Reshaping a helical minibinder against an ASCH domain protein

The target is an ASCH domain-containing protein from the Microgenomates group, and the sequence used here may be just one domain of it.

Target sequence: MDHVAIMNKKFGDLIAKILSGEKKIESRWSKNKIAPWNRVKRGDRIYFKDSGGPVIAVAEIEKVRQFEKKDFDKARELFSVPDAWTKGKNYCVLMWLKNPKKIRSFKINKFGFGSVAAWLRTGDIEKIKVD

The site is made mostly of loops, with some strand and a short stretch of helix, and it mixes many lysines with patches of nonpolar surface. The binder is a helical miniprotein of 94 residues.

Starting design: QKIDVDKVIDFFKKLLEKDMKGLYKKGLDAQDEDDDLLMDIETLEYELNAVELEGEKTGDEEATFEKQEKLIEKYFKKYVKDIKKLIKRLIKMQ

A model of the two together, with the target as the first chain:
Amino acid sequence: MDHVAIMNKKFGDLIAKILSGEKKIESRWSKNKIAPWNRVKRGDRIYFKDSGGPVIAVAEIEKVRQFEKKDFDKARELFSVPDAWTKGKNYCVLMWLKNPKKIRSFKINKFGFGSVAAWLRTGDIEKIKVD
Amino acid sequence: QKIDVDKVIDFFKKLLEKDMKGLYKKGLDAQDEDDDLLMDIETLEYELNAVELEGEKTGDEEATFEKQEKLIEKYFKKYVKDIKKLIKRLIKMQ
């Protein structure tokens, strides 16, 4: 199963940190049960893009942990984030990344995934590649 | 009075979802605009929460409200015609 993660450049160059191995865990925090909650498993692939840019990297999911709000203290022991990022959130998905790799860039067609979606469950990345 | 960050973010998402359906009819180039809106929503939520957490430390509810009001104006100005009416409506929803 292939996924696309859209990264917010305003919070730094997180894709560079994934590629260097500095960032070993991708986290997603949400108010509601939306992807990737209950939608990812070991062996799935995450393709990474910055907002407004092409996909430039891929990594494999090695391990997944999920936390509801009552267990966020445990999640923060594994992955530390500012309190402002998690305030008002009820669900957390932590995804350990394996074999991060820079790849030849490509654009995607995210039409049909809905507005303002930061996580795309594509199934097969080749179906949404453009150019 | 206190701004409900979750209601502000949900309202912003709903407004943008309706307008983005029209943009997708204009083709793939609209995707960069959708990415911009997505990033604005995430950044606003983070900043509103940061102001709220600082206000909890200081106890100054009026300063917290004023800072959050200015943040909402900053991010909604380009989208909402009458931002002052929007802020008053969001307060009444509390």
């Amino acid at each position: 199963m292939d996924h696309v993660a859209i990264m917010n450049k305003k919070f730094g160059d997180l894709i560079a940190k994934i590629l260097s191995g500095e960032k070993k865990i991708e986290s997603r925090w949400s108010k509601n049960k939306i992807a990737p909650w209950n939608r990812v498993k070991r062996g799935d692939r995450i393709y990474f893009k910055d907002s407004g840019g092409p996909v430039i990297a891929v990594a494999e999911i090695e391990k997944v942990r999920q936390f509801e709000k009552k267990d966020f203290d445990k999640a923060r022991e594994l992955f530390s984030v500012p309190d402002a990022w998690t305030k008002g959130k009820n669900y957390c998905v932590l995804m350990w990344l394996k074999n991060p790799k820079k790849i030849r860039s490509f654009k995607i067609n995210k039409f049909g995934f809905g507005s303002v979606a930061a996580w795309l469950r594509t199934g097969d990345i080749e179906k949404i590649k453009v150019d | 009075q206190k701004i409900d960050v979750d209601k502000v973010i949900d309202f912003f998402k709903k407004l943008l979802e309706k307008d983005m359906k029209g943009l997708y009819k204009k083709g793939l180039d609209a995707q960069d605009e959708d990415d911009d809106l997505l990033m604005d929503i995430e950044t606003l939520e983070y900043e509103l929460n940061a102001v709220e957490l600082e206000g909890e430390k200081t106890g100054d509810e009026e300063a917290t409200f004023e800072k959050q009001e200015k943040l909402i104006e900053k991010y909604f100005k380009k989208y909402v015609k009458d931002i002052k009416k929007l802020i008053k409506r969001l307060i009444k929803m509390q």

Its second helix lies along the site, reaching from the target's K110 to K87, while the first helix and the connecting loop touch the target's K31, F111 and S115. All structures here are models, and every effect on binding is predicted from them rather than measured. Swaps always name binder residues, and each variant is made from, and compared with, the best design so far.

The first variant is E17→R/I41→T/N49→M. E17 in the first helix grazes the target's S115, I41 has no lasting contact, and N49 in the second helix hydrogen bonds to the target backbone at A84 and K87. Predicted binding is on par with the starting design, which stays. M49 still lies against both residues without the hydrogen bonds, and the other two positions remain peripheral.

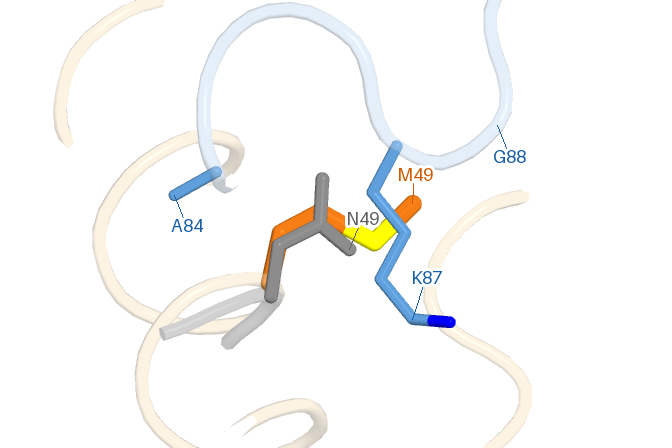
N49→M beside the target's A84, K87 and G88, with the old side chain gray, the new one orange and target residues blue. Throughout, dashed lines are the polar contacts of just the one model drawn; only those that persist from model to model count as bonds in the text.

E52→I replaces a second-helix glutamate that rests against the target's K87 and forms a salt bridge with it. In the model, the stability of the complex is about the same. Isoleucine keeps the contact without the charge, so this exposed ion pair probably contributes little.

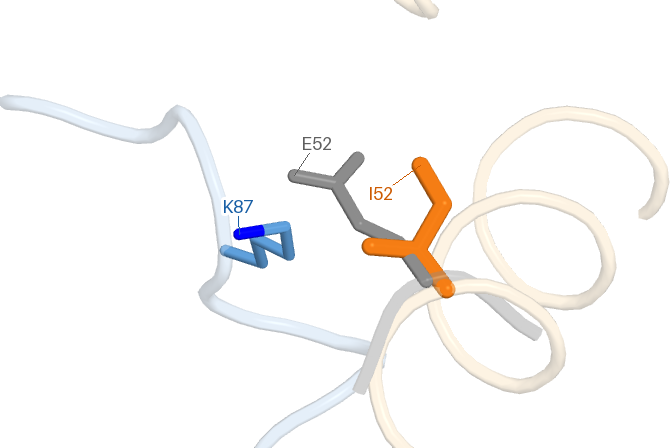
E52→I next to the target's K87.

D35→H/M39→Y/L53→N spans the second helix. D35 pairs with the target's K49 and K110 and hydrogen bonds to the G52 backbone, M39 lies on the target's N8 and S51, and L53 covers its D83, A84 and K87. These swaps are predicted to make the binder less sticky. All three new residues find hydrogen bonds: H35 to K110 and the A117 backbone, Y39 to the I6 backbone, and N53 to D83 and K87. Both salt bridges at 35 are gone, however, a plausible cost, though the swaps cannot be separated.

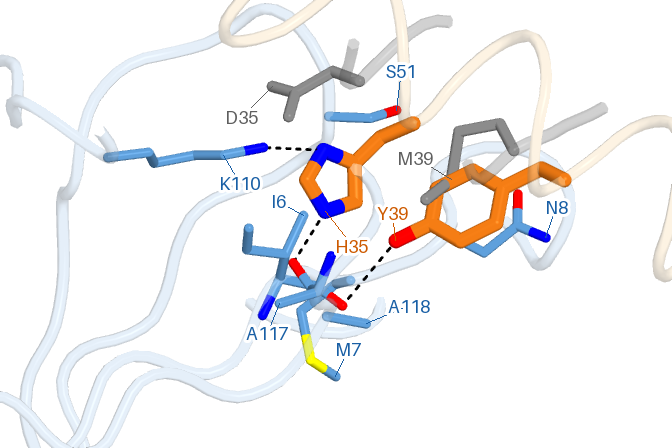
D35→H and M39→Y among the target's I6, M7, N8, S51, K110, A117 and A118.

E52→Q swaps the acid paired with the target's K87 for its neutral amide. Computed binding is about level with the best design so far. Glutamine still leans on the lysine, again suggesting that the charge at 52 is dispensable.

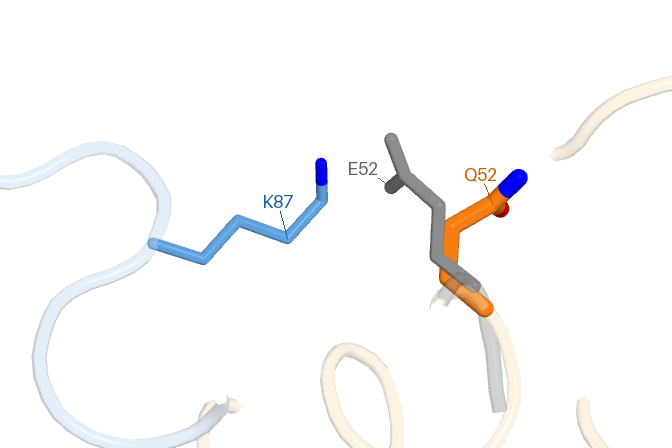
E52→Q beside the target's K87.

In D32→Y/L38→Y/I41→M, D32 starts out against the target's G52, L38 against its V116 and A118, and I41 free of the target. The modeled complex is neither stabilized nor destabilized to any clear degree. Y32 spreads onto the target's G53 and K107, Y38 keeps the leucine's partners, and M41 reaches V116. More contact does not automatically improve the prediction.

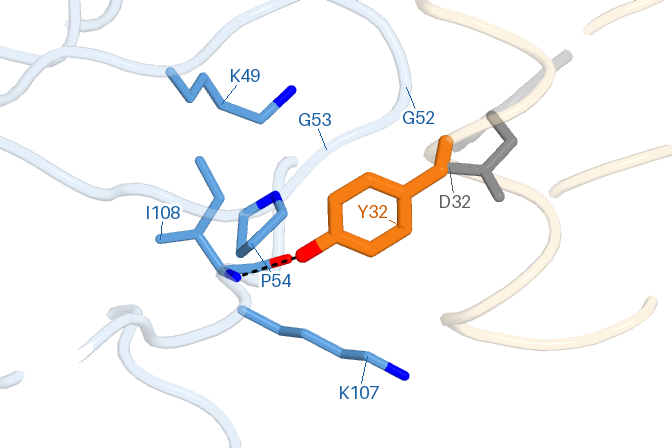
D32→Y near the target's G52, G53 and K107.

Y24→L/L37→M/E45→Y alters the loop tyrosine that touches the target's F111, a leucine with no regular partner, and the glutamate paired with the target's K89. The binder is predicted to be about as sticky as before. L24 loses F111 and M37 finds no partner, while Y45 lies along K89 and hydrogen bonds to the target backbone at K87 and G88. Gains and losses may cancel, or all may be small.

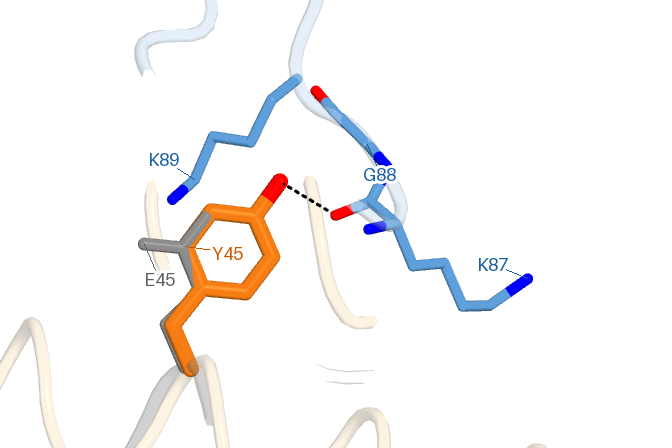
E45→Y with the target's K87, G88 and K89.

Next comes Y46→V/A50→L/E52→Y. Y46 nestles among the target's F11, P82, A84 and W85, A50 just brushes A84, and E52 pairs with K87. Expected binding matches that of the best design so far. V46 retains only F11 and W85, L50 settles on A84, and Y52 rests on K87. The leucine, one helical turn along, may make up for what the valine leaves uncovered.

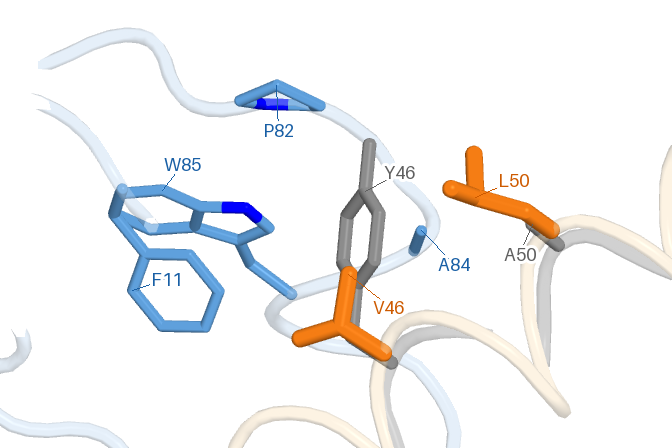
Y46→V and A50→L against the target's F11, P82, A84 and W85.

L53→A trims the leucine lying over the target's D83, A84 and K87. When this is modeled, the complex is destabilized, and the swap is dropped. Alanine no longer holds contact with the target, so this end of the helix seems to need more side chain than a methyl group.

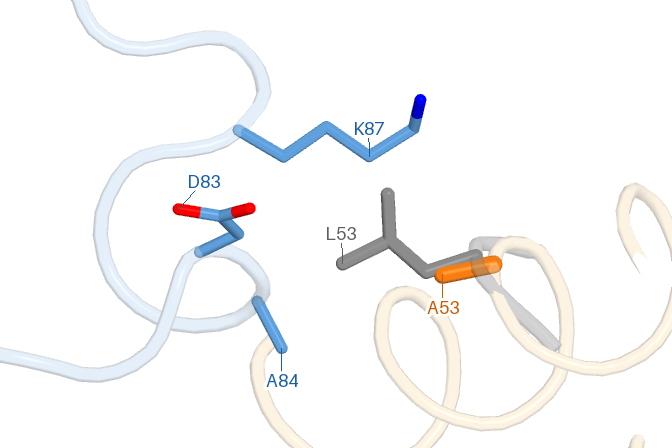
L53→A opposite the target's D83, A84 and K87.

N49→A removes the amide that hydrogen bonds to the target backbone at A84 and K87. Predicted stickiness hardly changes. Alanine still touches both residues, and, taken with the earlier methionine, this suggests that those hydrogen bonds add little net benefit.

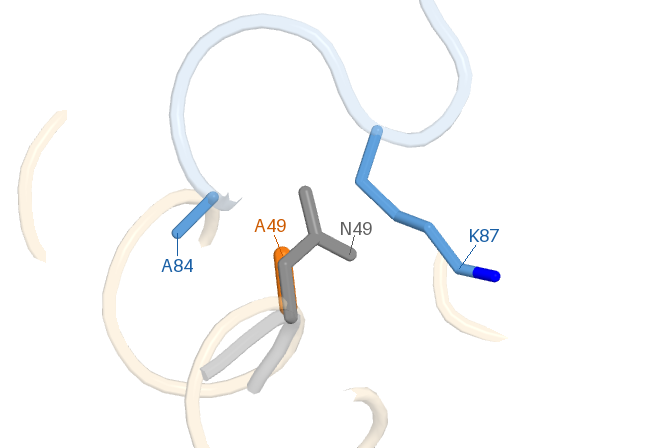
N49→A beside the target's A84 and K87.

D6→T/Y24→W/Y46→F changes a first-helix residue touching the target's K31, the loop residue on its F111, and the ring among its F11, P82, A84 and W85. Binding is predicted to be better, and this variant becomes the best design so far. T6 and F46 keep their predecessors' partners, while W24 extends from F111 to G114 and S115. The broader indole may cover the target loop better, and losing a hydroxyl may suit the nonpolar patch at 46, but no swap can be credited alone.

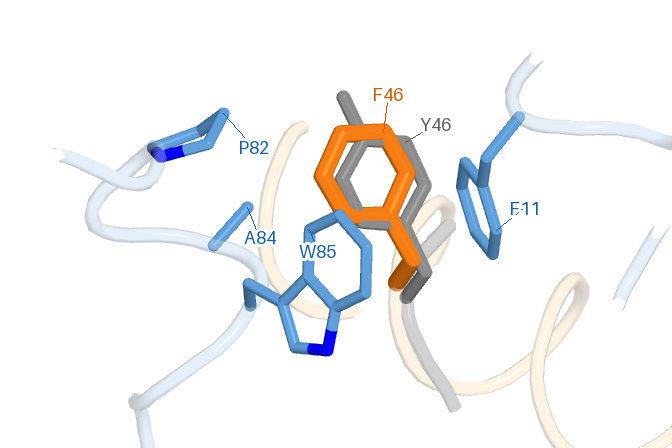
Y46→F among the target's F11, P82, A84 and W85.

D34→E lengthens a second-helix acid that now forms a salt bridge with the target's K110 and a hydrogen bond with S115. The modeled complex is stabilized, so E34 is carried forward. Glutamate keeps the salt bridge and stays against S115, but its hydrogen bond goes to the backbone of the target's V116. The extra methylene probably lets the carboxylate serve both lysine and backbone.

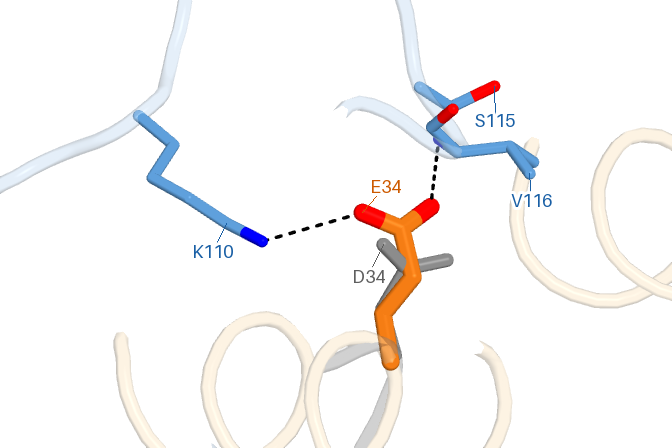
D34→E with the target's K110, S115 and V116.

D35→E lengthens the neighboring acid, which bridges the target's K49 and K110, hydrogen bonds to the G52 backbone and touches I6 and S51. The swap renders the binder stickier in the prediction, and it too is kept. E35 preserves all those interactions and also lies against K110. The difference in contacts is modest, but the longer chain may reach the lysines more comfortably.

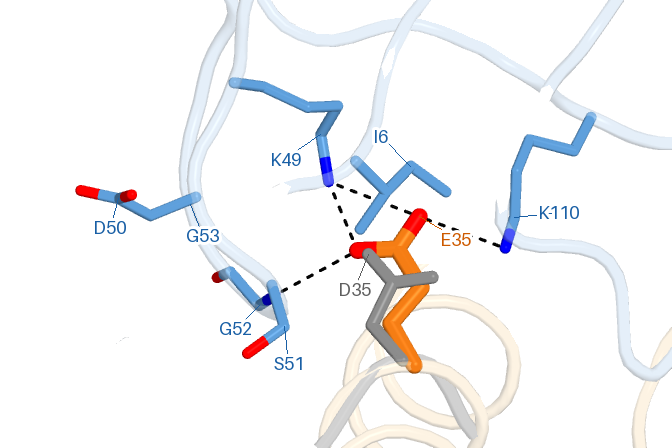
E35 replacing D35 amid the target's I6, K49, S51, G52 and K110.

E34→L puts a hydrocarbon in place of the acid linking the target's K110 and V116 backbone. Predicted binding is worse than that of the best design so far. Leucine makes no lasting contact with the target, most likely because it has nothing to offer a lysine's charge or a polar backbone.

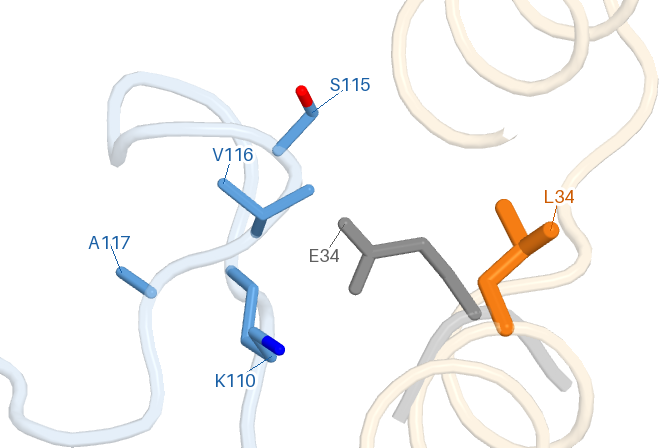
E34→L near the target's K110, S115, V116 and A117.

D10→T removes the first helix's salt bridge with the target's K31. The computed complex is essentially unaffected, and D10 stays. Threonine only skims the lysine, so this outlying ion pair appears to matter little.

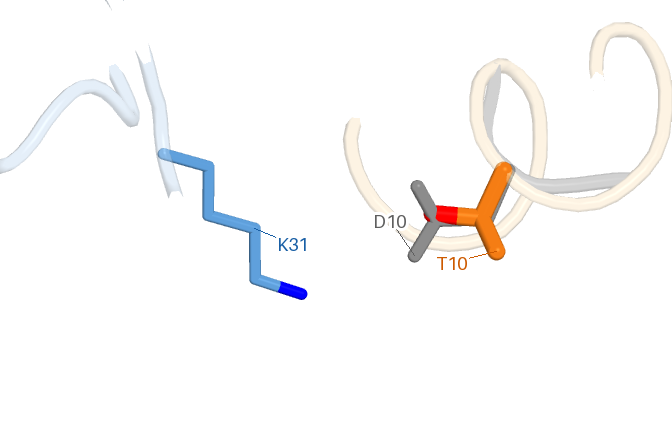
D10→T facing the target's K31.

E35→L/L53→F/E56→M replaces the acid between the target's K49 and K110, the leucine over its D83, A84 and K87, and another acid paired with K87. The binder is predicted to be far less sticky. Its pose shifts, and the first helix loses its contacts with the target's K31. L35 lies among the target's I6, V116, A117 and A118, F53 keeps the leucine's partners, and M56 falls out of contact. Losing the charge at 35 is a likely contributor, as in the histidine variant, although position 53 changes in both.

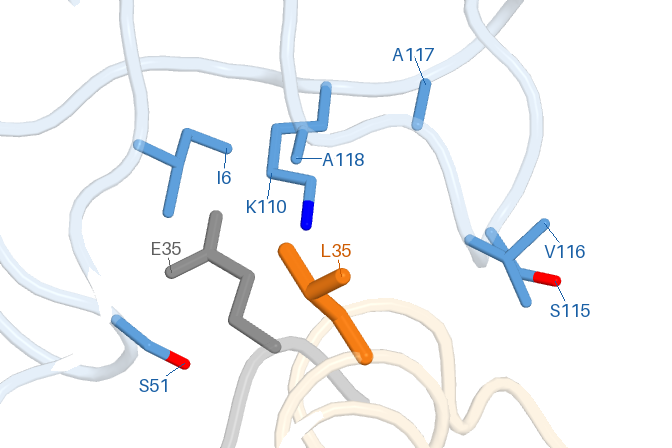
E35→L with the target's I6, K110, V116, A117 and A118.

In D36→E/T43→V/A63→K, D36 initially hydrogen bonds to the target's S51 and T43 to its N8, while A63 in the third helix makes no contact. Modeled binding is comparable to the best design so far, which is retained. E36 keeps S51 and adds a salt bridge with the target's K9, V43 trades its hydrogen bond for contact with K10 and F11, and K63 stays clear. The new ion pair brings no evident gain in this combination.

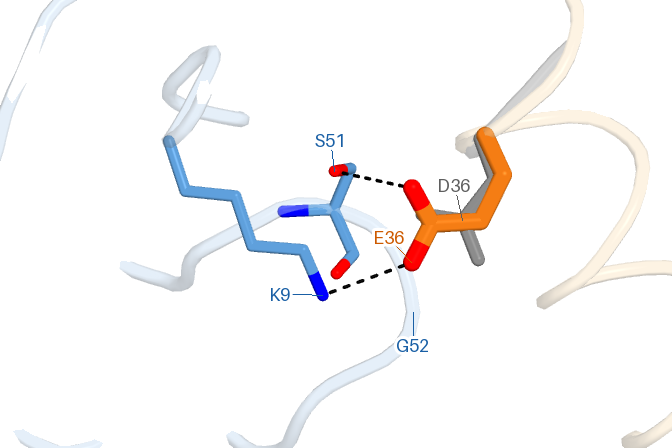
D36→E beside the target's K9, S51 and G52.

L53→I moves the branch point of the side chain covering the target's D83, A84 and K87. The predicted stability of the complex is much the same, and leucine stays. Isoleucine touches the same residues, so the exact shape seems unimportant.

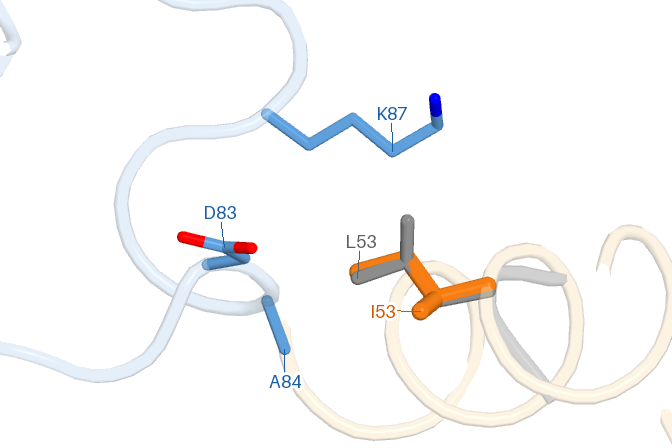
L53→I over the target's D83, A84 and K87.

L53→V shortens that same leucine, over the same target patch, by one carbon. The binder is computed to be roughly as sticky as the best design so far. Valine makes only glancing contact, so the contacts alone do not explain why it is tolerated when alanine is not. A little branched bulk may be enough.

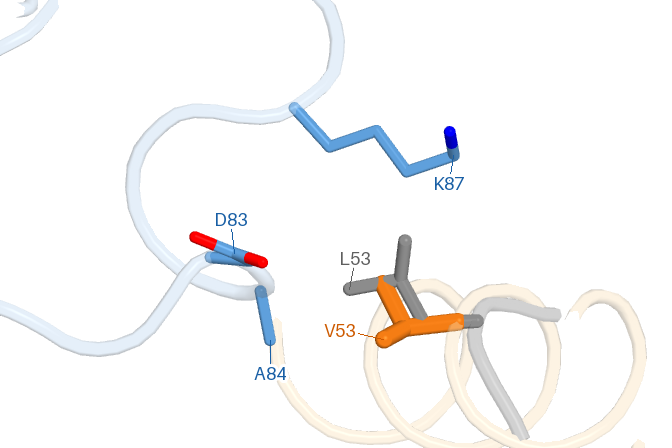
L53→V near the target's D83, A84 and K87.

E34→I replaces the glutamate that engages the target's K110, S115 and V116. Binding is predicted to weaken, so the swap is not kept. Isoleucine touches S115 but loses both the salt bridge and the backbone hydrogen bond. As with leucine, a nonpolar chain seems a poor substitute for the acid.

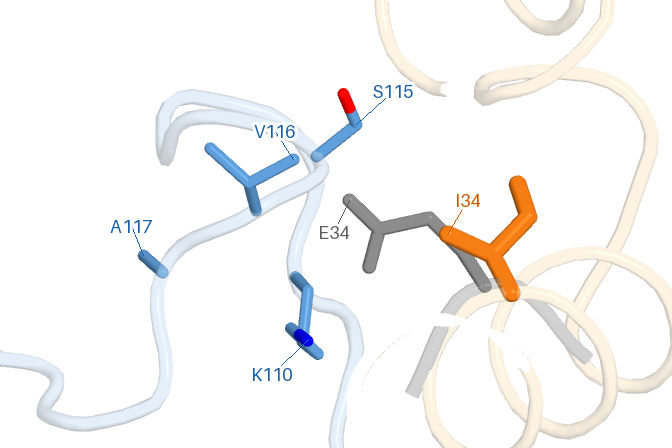
E34→I near the target's K110, S115, V116 and A117.

The best design overall carries D6→T/Y24→W/D34→E/D35→E/Y46→F. It is predicted to bind far better than the starting design, and its modeled interface is a confident one.

Final design: QKIDVTKVIDFFKKLLEKDMKGLWKKGLDAQDEEEDLLMDIETLEFELNAVELEGEKTGDEEATFEKQEKLIEKYFKKYVKDIKKLIKRLIKMQ

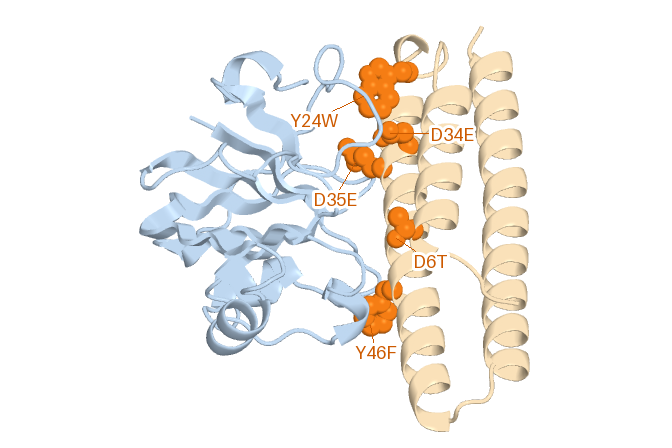
The whole final complex, with the target pale blue, the binder pale orange and the side chains that differ from the start as orange spheres.

What the predictions favor against this target is above all a pair of acids at binder positions 34 and 35, with glutamate preferred to aspartate at each. E34 links the target's K110 to the V116 backbone, and E35 bridges K49 and K110 while bonding to the G52 backbone. Avoid nonpolar side chains at 34, and keep the charge at 35, since both variants lacking it fare worse in the models, albeit with other swaps aboard.

On either side of those acids, the favored design places tryptophan at 24 on the target's F111 and phenylalanine at 46 by F11 and W85, though these gained only as part of a group and smaller residues were tolerated in other combinations. Position 53 does best with a branched aliphatic residue, whether leucine, isoleucine or valine, and alanine should be avoided there. The salt bridges from 10 and 52 and the hydrogen bonds from 49 can each be given up at little predicted cost.